# Side-chain chemistry of a minibinder against an archaeal Roadblock/LAMTOR2 domain

The site on this archaeal Roadblock/LAMTOR2 domain-containing protein asks a helical binder to cover nonpolar side chains while satisfying the charges and exposed backbone between them. Much of it lies in loops, where burying a polar group without a partner can cost as much as nonpolar packing gains.

Target sequence: MTTKAELYLKALSDLEKSTGDVISTAIITHDGLIMASTKSDIMHRETFAAYGAATFKRADETIEELTGDNIDTLLYESKTKRVVTVRAGEYALLIVLTGKNVNIGMVLMNAQNTALKIKEL

Starting binder sequence: DELKEIFAIANSEDVSPDTLRRFLDKLKEFVEDFGMDPESEEELEELEEIFEKVEDPEDMVELYNRMYDFLLPLIAIVRRRRQ

Modelled complex:
Amino acid sequence: MTTKAELYLKALSDLEKSTGDVISTAIITHDGLIMASTKSDIMHRETFAAYGAATFKRADETIEELTGDNIDTLLYESKTKRVVTVRAGEYALLIVLTGKNVNIGMVLMNAQNTALKIKEL
Amino acid sequence: DELKEIFAIANSEDVSPDTLRRFLDKLKEFVEDFGMDPESEEELEELEEIFEKVEDPEDMVELYNRMYDFLLPLIAIVRRRRQ
Repeated sequence: MTTKAELYLKALSDLEKSTGDVISTAIITHDGLIMASTKSDIMHRETFAAYGAATFKRADETIEELTGDNIDTLLYESKTKRVVTVRAGEYALLIVLTGKNVNIGMVLMNAQNTALKIKEL
Repeated sequence: DELKEIFAIANSEDVSPDTLRRFLDKLKEFVEDFGMDPESEEELEELEEIFEKVEDPEDMVELYNRMYDFLLPLIAIVRRRRQ
């Protein structure tokens, strides 16, 4: 029998192996509390989670105000980095930080598939 | 910070009687501090009864997962109350 913590971490590990150019991944609550992460640097983990949750919430509020819908997937990029955040069930978000040496469609597909796995755990 | 502490315990890969005790104690402390509903208190009492009887490692993992499943909806309730 496997703990929830182990299952969440395995999902992140599998995502990193399948996607390439992944710098960091995390599963977080909507309030930015870490449920699982692939980075050991706690300062960057907590900052990554807190800002990721806040960004997703703001985007969700924007979409809801304009359309009445709720956000599922958020993507934003700099010149060198890409962040994808996906709703993973009722309680969790999946956040993936990559460089740009991976196809954007691949990142989106793999992140969305991983979020579905997390939802069922 | 109270929730961070609970998640640090929940994210531990060491499932032992000591870890289960700490997890359950922190869940009870959180429910008491936040003033949660009778259903949450009843679930915690049930988890306590199970903990007192658990002996097998597989039953310890199952109890751990039940405490994790209790935690996630609780966080959502707390978030809604603070809004």

Helix 4 of the 83-residue binder runs from the target's N-terminus past its Lys4, Tyr8, Met35 and Tyr91 to its His30 and Asp31. Helix 1 lies against target residues Thr29 and Leu33 to Met35.

All structures, and the effect of each sequence change, are inferred from computation rather than measured. Substitutions always refer to the binder, and each mutant is compared with its parent, the best design up to that point.

## 1. N11Q

N11Q, in helix 1, is predicted to be tolerated. Like Asn11, the longer Gln11 hydrogen-bonds to the backbone of target Ile34, and it also reaches target Met35. Elsewhere, binder Arg82 gains a salt bridge with target Asp31. Either amide appears to serve in this background, and the parent is retained.

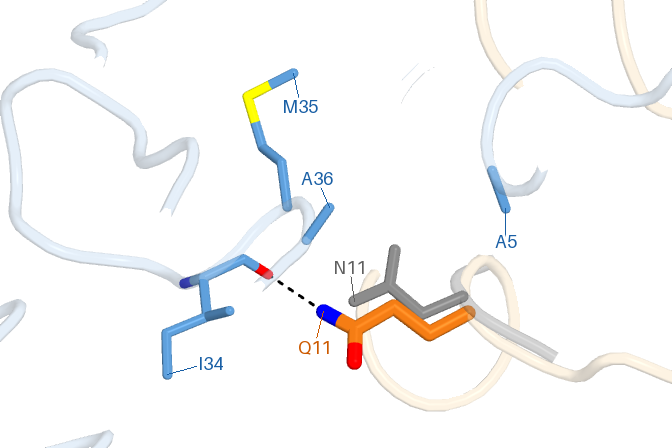
N11Q beside target Ile34 and Met35, with the old side chain in gray, the new one in orange and target residues in blue. Here and below, any dashes link polar atoms that lie close in one sampled model; some don't hold up in repeat predictions, and the text doesn't count them.

## 2. E62M

The helix 4 substitution E62M is predicted to be neutral. Glu62 rests against target Met1, whereas Met62 only grazes it. Neither the charge nor this contact seems to matter much, and Glu62 stays.

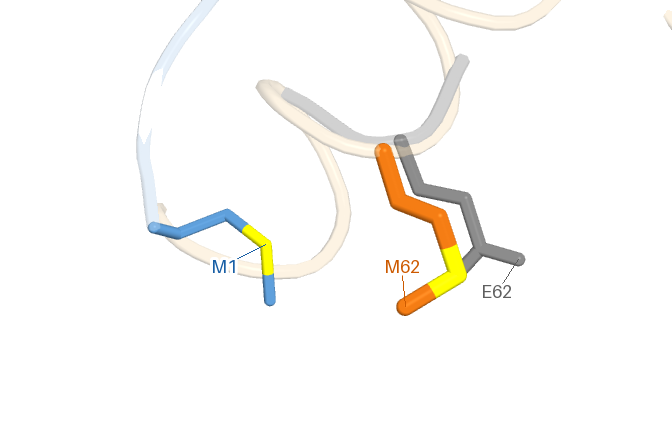
E62M near target Met1.

## 3. V61I

V61I, also in helix 4, is predicted to be tolerated. Valine and isoleucine both cover target Met1, Thr2 and Thr3. The extra carbon finds no new partner, suggesting that a small branched side chain suffices. The parent is unchanged.

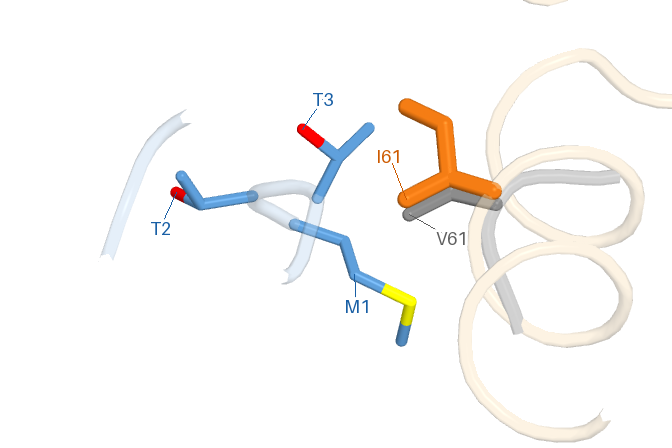
V61I against target Met1, Thr2 and Thr3.

## 4. E13T and I75L

Together, E13T in a loop and I75L in helix 4 are predicted to be advantageous. Thr13 settles against target Glu6, which Glu13 hardly reached. Leu75 meets target Thr29, where Ile75 only brushed Thr29 and Asp31. Binder Tyr68 gains contact with target Met35, while binder Ala76 leaves target Tyr91.

Removing a carboxylate near Glu6 may relieve repulsion, and leucine may fit the helix and its neighbour better, but the contributions cannot be separated. Both substitutions are carried forward.

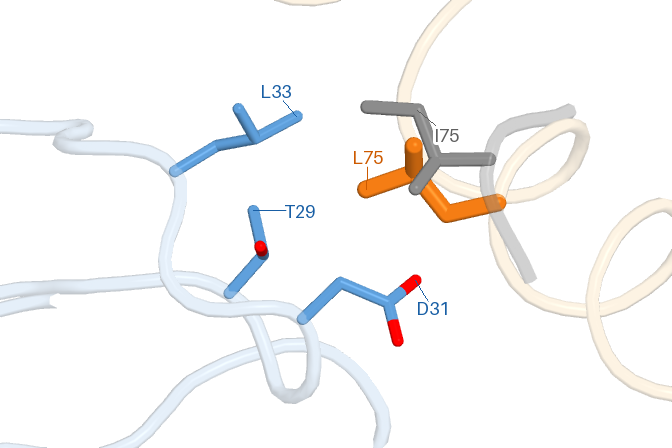
I75L near target Thr29, Asp31 and Leu33.

## 5. L75H

L75H is predicted to be damaging. Whereas Leu75 simply lies against target Thr29, His75 contacts and hydrogen-bonds to both Thr29 and Asp31. Binder Ala76 regains target Tyr91, but binder Leu3 loses target Leu33 and binder Tyr68 loses target Met35. The new polar bonds may not repay the cost of desolvation and lost packing. Leu75 is kept.

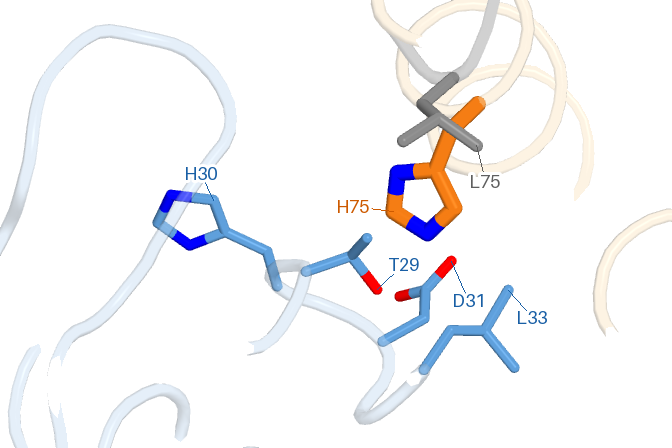
L75H beside target Thr29 and Asp31.

## 6. F7M and L75F

Combining F7M in helix 1 with L75F is predicted to be tolerated. Phe7 spans target Thr29, Leu33 and Met35, but Met7 keeps only Met35. Phe75 retains Thr29 and extends to Leu33, which binder Leu3 no longer touches. One ring may compensate for the other over this patch. Neither substitution is adopted.

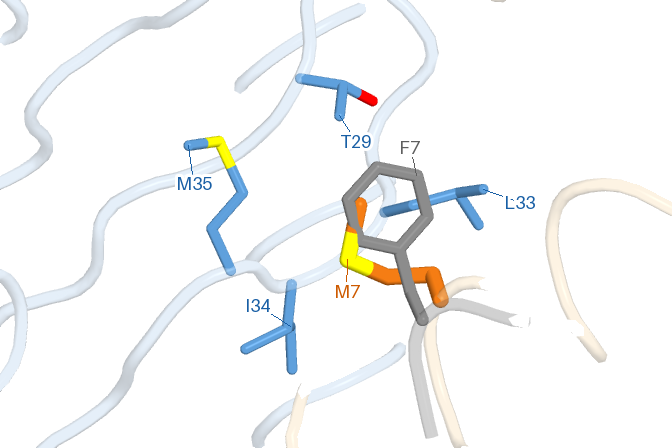
F7M near target Thr29, Leu33 and Met35.

## 7. N11Y and R82V

N11Y with R82V, near the end of helix 4, is predicted to be severely damaging. Tyr11 spreads over target Ile34, Met35, Ala36 and Arg45, and hydrogen-bonds to Arg45 and the Ser37 backbone. However, the bond from Asn11 to the Ile34 backbone disappears. Val82 gives up the marginal contact that Arg82 makes with target Asp31.

The lost backbone bond is a plausible cause, although the valine may contribute. The parent stands.

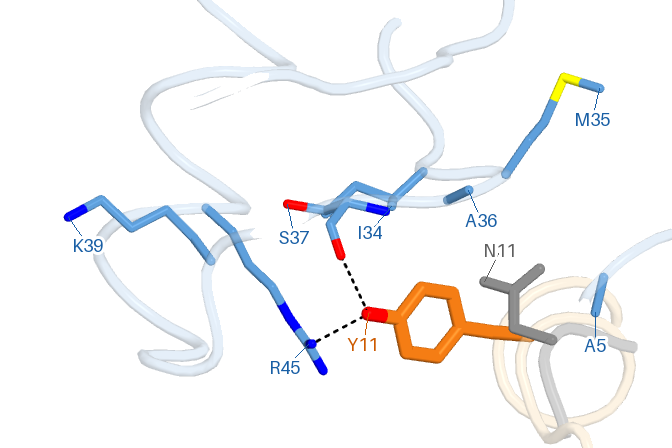
N11Y among target Ile34, Met35, Ala36, Ser37 and Arg45.

## 8. Y64F and L72W

The helix 4 pair Y64F and L72W is predicted to be strongly damaging. Phe64 keeps target Thr3 but loses the contact of Tyr64 with target Lys4. Trp72, like Leu72, lies against target Met35 and Tyr91. Binder Leu75 gains Tyr91, while binder Tyr68, Pro73 and Arg79 lose target Met35, Tyr91 and Asp31, respectively.

These shifts suggest that the bulky indole displaces the helix, though it is not tested alone. Both substitutions are discarded.

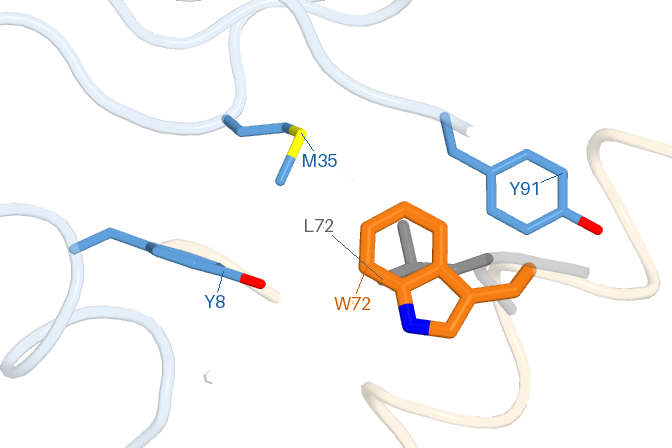
L72W beside target Tyr8, Met35 and Tyr91.

## 9. G35R and P73K

G35R in a loop and P73K in helix 4 are jointly predicted to be advantageous. Binder position 35 has no lasting target contact as either glycine or arginine, and Lys73 only skims target Tyr91, against which Pro73 rested. Binder Ala76 regains Tyr91, and binder Arg80 forms a salt bridge with target Glu90. Binder Tyr68, Leu75 and Arg79 lose their hold on target Met35, Thr29 and Asp31, respectively.

Replacing a proline restores a backbone NH and may let the helix settle differently, but Arg35 could also contribute. This mutant becomes the parent.

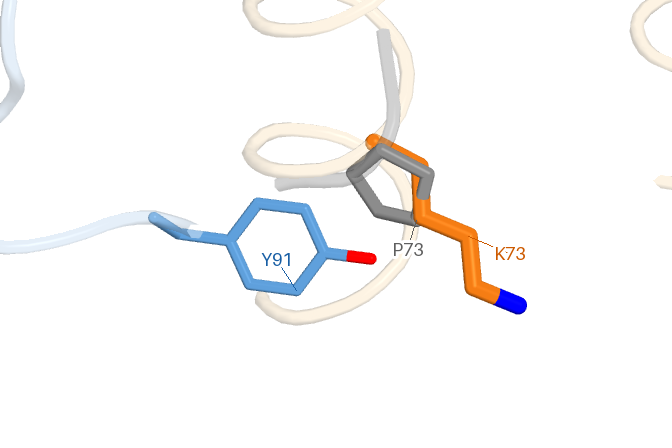
P73K next to target Tyr91.

## 10. Y64H

On its own, Y64H is predicted to be advantageous. Tyr64 lies against target Thr3, whereas His64 makes no persistent contact with the target. The contacts do not explain the gain, though a smaller ring might let neighbouring residues sit more comfortably. His64 is carried forward.

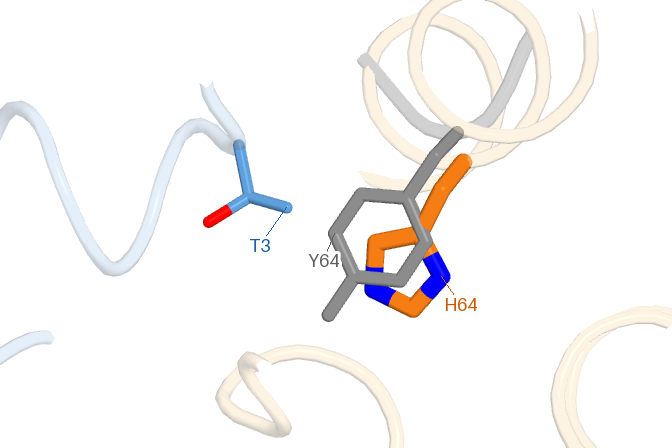
Y64H near target Thr3.

## 11. A10S and M67L

A10S in helix 1 with M67L in helix 4 is predicted to be highly damaging. Ser10, like Ala10, scarcely reaches target Ala5, and neither Met67 nor Leu67 engages the target. Interface contacts offer no explanation, so an effect on the binder's own packing is possible. The parent is retained.

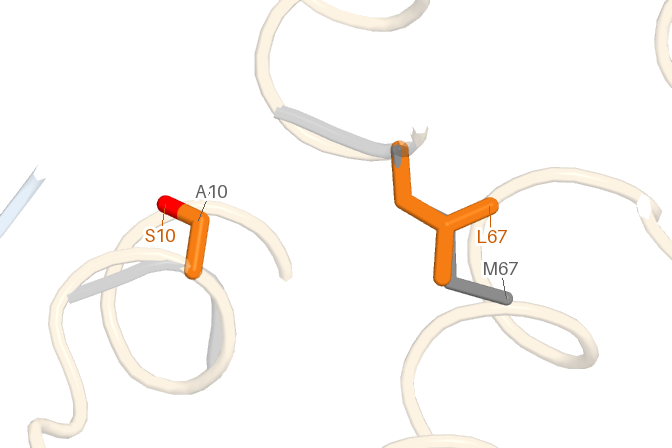
A10S and M67L, with no target residue close enough to be drawn.

## 12. N11Q and L75H

In combination, N11Q and L75H are predicted to be damaging. Gln11 preserves the bond to the target Ile34 backbone and the Met35 contact, and adds packing against Ile34. His75 hydrogen-bonds to target Thr29 and contacts both it and Asp31, where Leu75 only grazed Thr29.

Binder Phe7 gains target Met35, binder Tyr68 bonds to the Met35 backbone, and binder Asp69 adds packing against target Lys4. These additions apparently fail to offset the costs, which may include loss of the salt bridge from binder Arg80 to target Glu90. Neither substitution is kept.

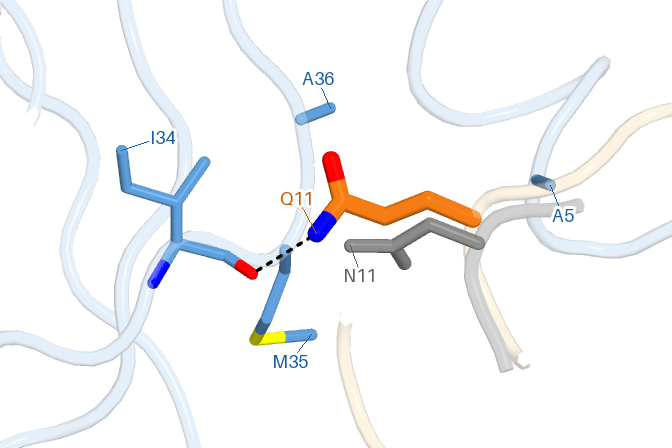
N11Q, from the double mutant, near target Ile34 and Met35.

## 13. N11Q

N11Q alone is predicted to be damaging in this parent. Gln11 still bonds to the target Ile34 backbone but lacks the Met35 contact that Asn11 now makes. The same substitution is tolerated in the starting design, so the fit of the longer amide seems to depend on its surroundings. Histidine therefore need not be the sole cause of the decline in mutant 12. Asn11 stays.

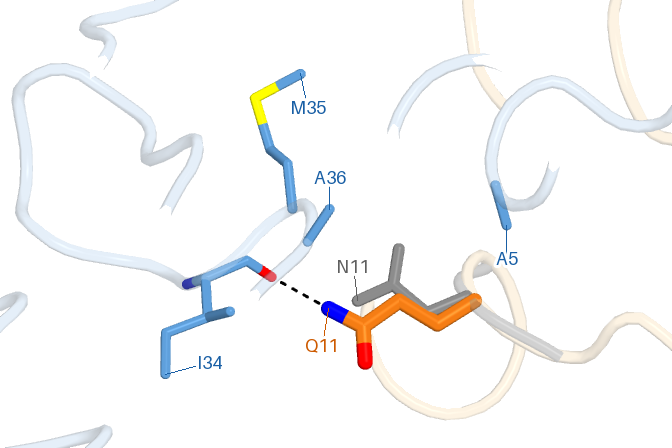
N11Q beside target Ala5, Ile34, Met35 and Ala36.

## 14. Y68F and R79Y

Y68F and R79Y, both in helix 4, are predicted to be severely damaging as a pair. Phe68 keeps the contacts of Tyr68 with target Lys4 and Tyr8. Tyr79 retains target His30 and adds Asp31 and Lys57. Farther away, binder Asn11 loses both its bond to the target Ile34 backbone and its Met35 contact, and binder Val61 leaves target Thr2.

The missing hydroxyl, the new ring or both may shift the whole binder. The parent is unchanged.

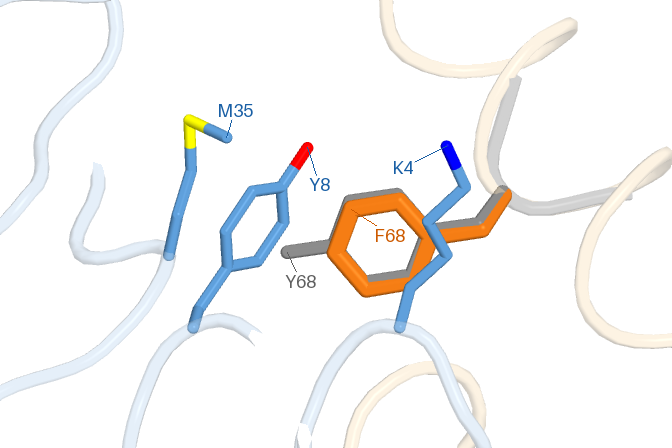
Y68F near target Lys4, Tyr8 and Met35.

## 15. Y68T and L72G

Y68T with L72G is predicted to be strongly damaging. In the parent, Tyr68 covers target Lys4 and Tyr8, and Leu72 covers target Met35 and Tyr91. The mutant cannot be placed reliably on the target, so its contacts are unknown. Shrinking both side chains probably removes much of the central packing, and glycine may also weaken the helix. The pair is rejected.

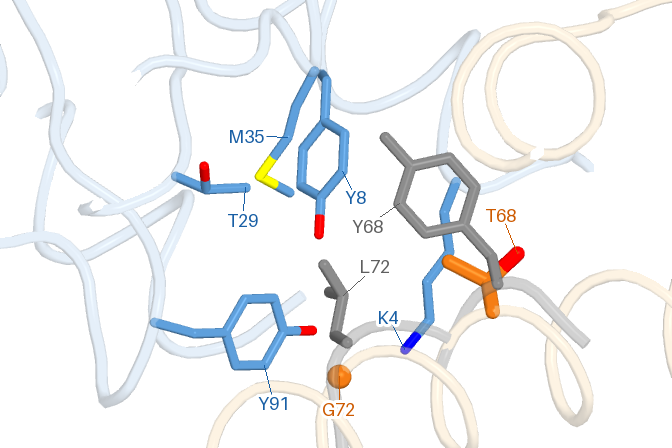
L72G and Y68T with target Lys4, Tyr8, Met35 and Tyr91.

## 16. S12E and E58D

The loop substitution S12E, together with E58D in helix 4, is predicted to be highly damaging. Ser12 brushes target Thr3, and Glu12 instead brushes target Ala5. The shorter Asp58 loses the contact of Glu58 with target Met1. These modest changes hardly account for so large an effect, though aspartate also favours helices less than glutamate does. The parent stands.

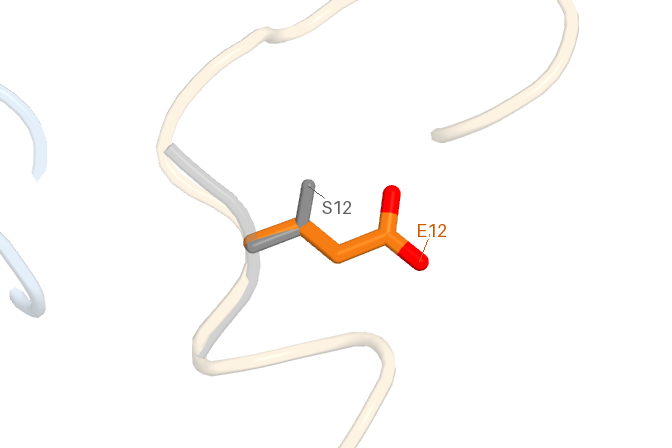
S12E, with no target residue near enough to be drawn.

## 17. L3Q and D69N

L3Q in helix 1 and D69N in helix 4 are predicted to be tolerated together. Gln3 lies against target Leu33, as Leu3 does. Asn69 replaces the salt bridge from Asp69 to target Lys4 with a hydrogen bond and packing. A neutral acceptor thus appears adequate for this lysine, but the parent is kept.

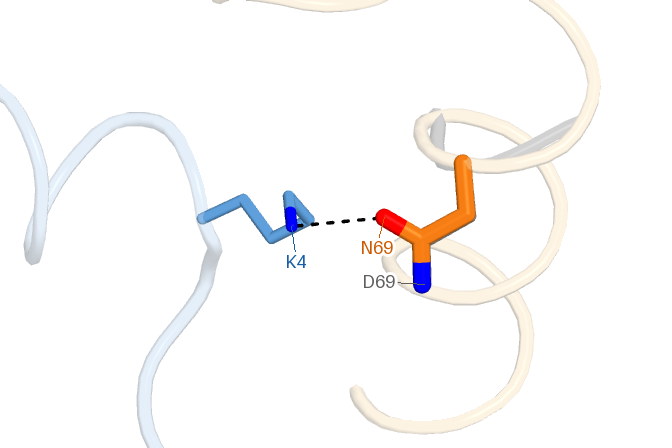
D69N beside target Lys4.

## 18. A10Y and R82H

Pairing A10Y with R82H is predicted to be severely damaging. Where Ala10 only skims target Ala5, Tyr10 lies against it and hydrogen-bonds to the backbone of target Lys4 and Ala5. His82 loses the salt bridge from Arg82 to target Asp31. Binder Phe7 also leaves target Thr29, and binder Asn11 loses its target Ile34 bond and Met35 contact.

The large ring may lever helix 1 away, although the lost salt bridge could matter too. Neither substitution is adopted.

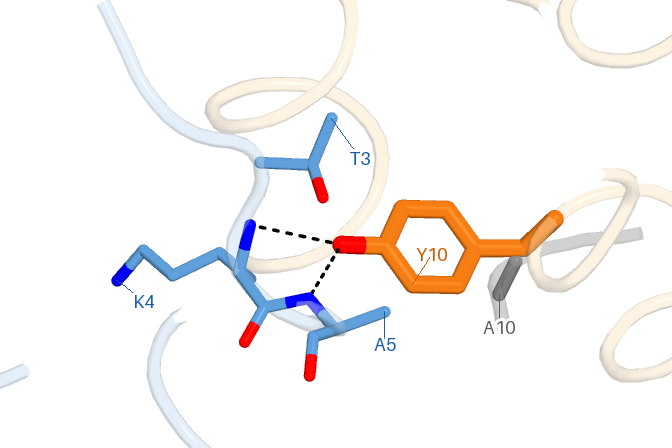
A10Y near target Thr3, Lys4 and Ala5.

## 19. N65L and K73Y

The helix 4 substitutions N65L and K73Y are predicted to be strongly damaging. Leu65 keeps the packing against target Thr3 and Lys4 but cannot reproduce the hydrogen bonds from Asn65 to the target Thr2 and Lys4 backbone. Tyr73, like Lys73, hardly reaches target Tyr91, and binder Arg79 comes close to the like-charged target Arg87.

Covering backbone groups without bonding to them is a likely cost, though the pair leaves this unproven. The parent is retained.

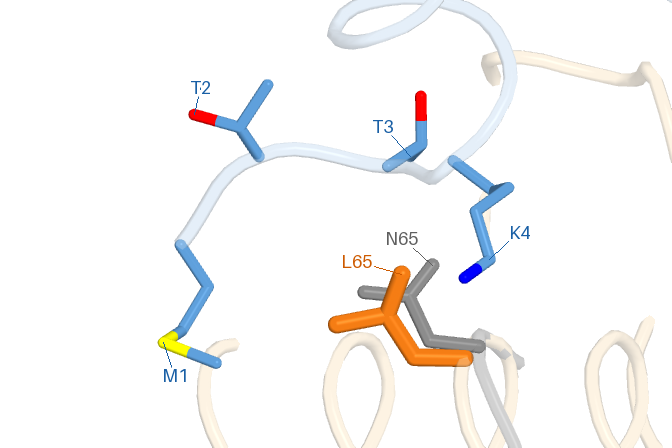
N65L against target Thr2, Thr3 and Lys4.

## The final design

Mutant 10 is the best design overall, carrying E13T, G35R, Y64H, P73K and I75L. It is predicted to be far better than the starting binder, with a confidently modelled interface.

Final binder sequence: DELKEIFAIANSTDVSPDTLRRFLDKLKEFVEDFRMDPESEEELEELEEIFEKVEDPEDMVELHNRMYDFLLKLLAIVRRRRQ

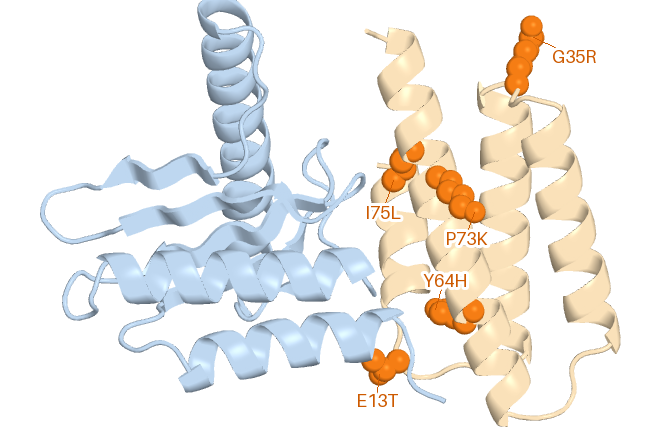
The final complex, with the target in pale blue, the binder in pale orange and side chains that differ from the start as orange spheres.

## What the predictions favour at this site

The predictions favour a nonpolar centre flanked by small amides that bond to the target backbone. Binder Tyr68 covers target Lys4 and Tyr8, and binder Leu72 covers target Met35 and Tyr91. Binder Phe7 lies over target Thr29 and Leu33, while valine or isoleucine at binder position 61 meets the target's N-terminus. Asparagine is favoured at binder position 11, for the target Ile34 backbone, and at 65, for the target Thr2 and Lys4 backbone.

Complementary charges line the edges: binder Lys4, Asp69, Arg80 and Arg82 pair with target Glu46, Lys4, Glu90 and Asp31, respectively. Position 69 also appears to accept a neutral amide. The favoured binder has histidine at 64, leucine at 75, threonine at 13, arginine at 35 and lysine instead of proline at 73, although only the histidine's benefit is isolated.

The predictions disfavour histidine at binder position 75 and, depending on background, glutamine at 11. Paired substitutions also argue, less specifically, against large rings at 10, 11, 72 or 79, against shrinking 68 and 72, and against a nonpolar residue at 65. Even conservative changes with little target contact, such as A10S with M67L, can be costly. Preserving the backbone hydrogen bonds and central packing appears to matter more than adding contacts.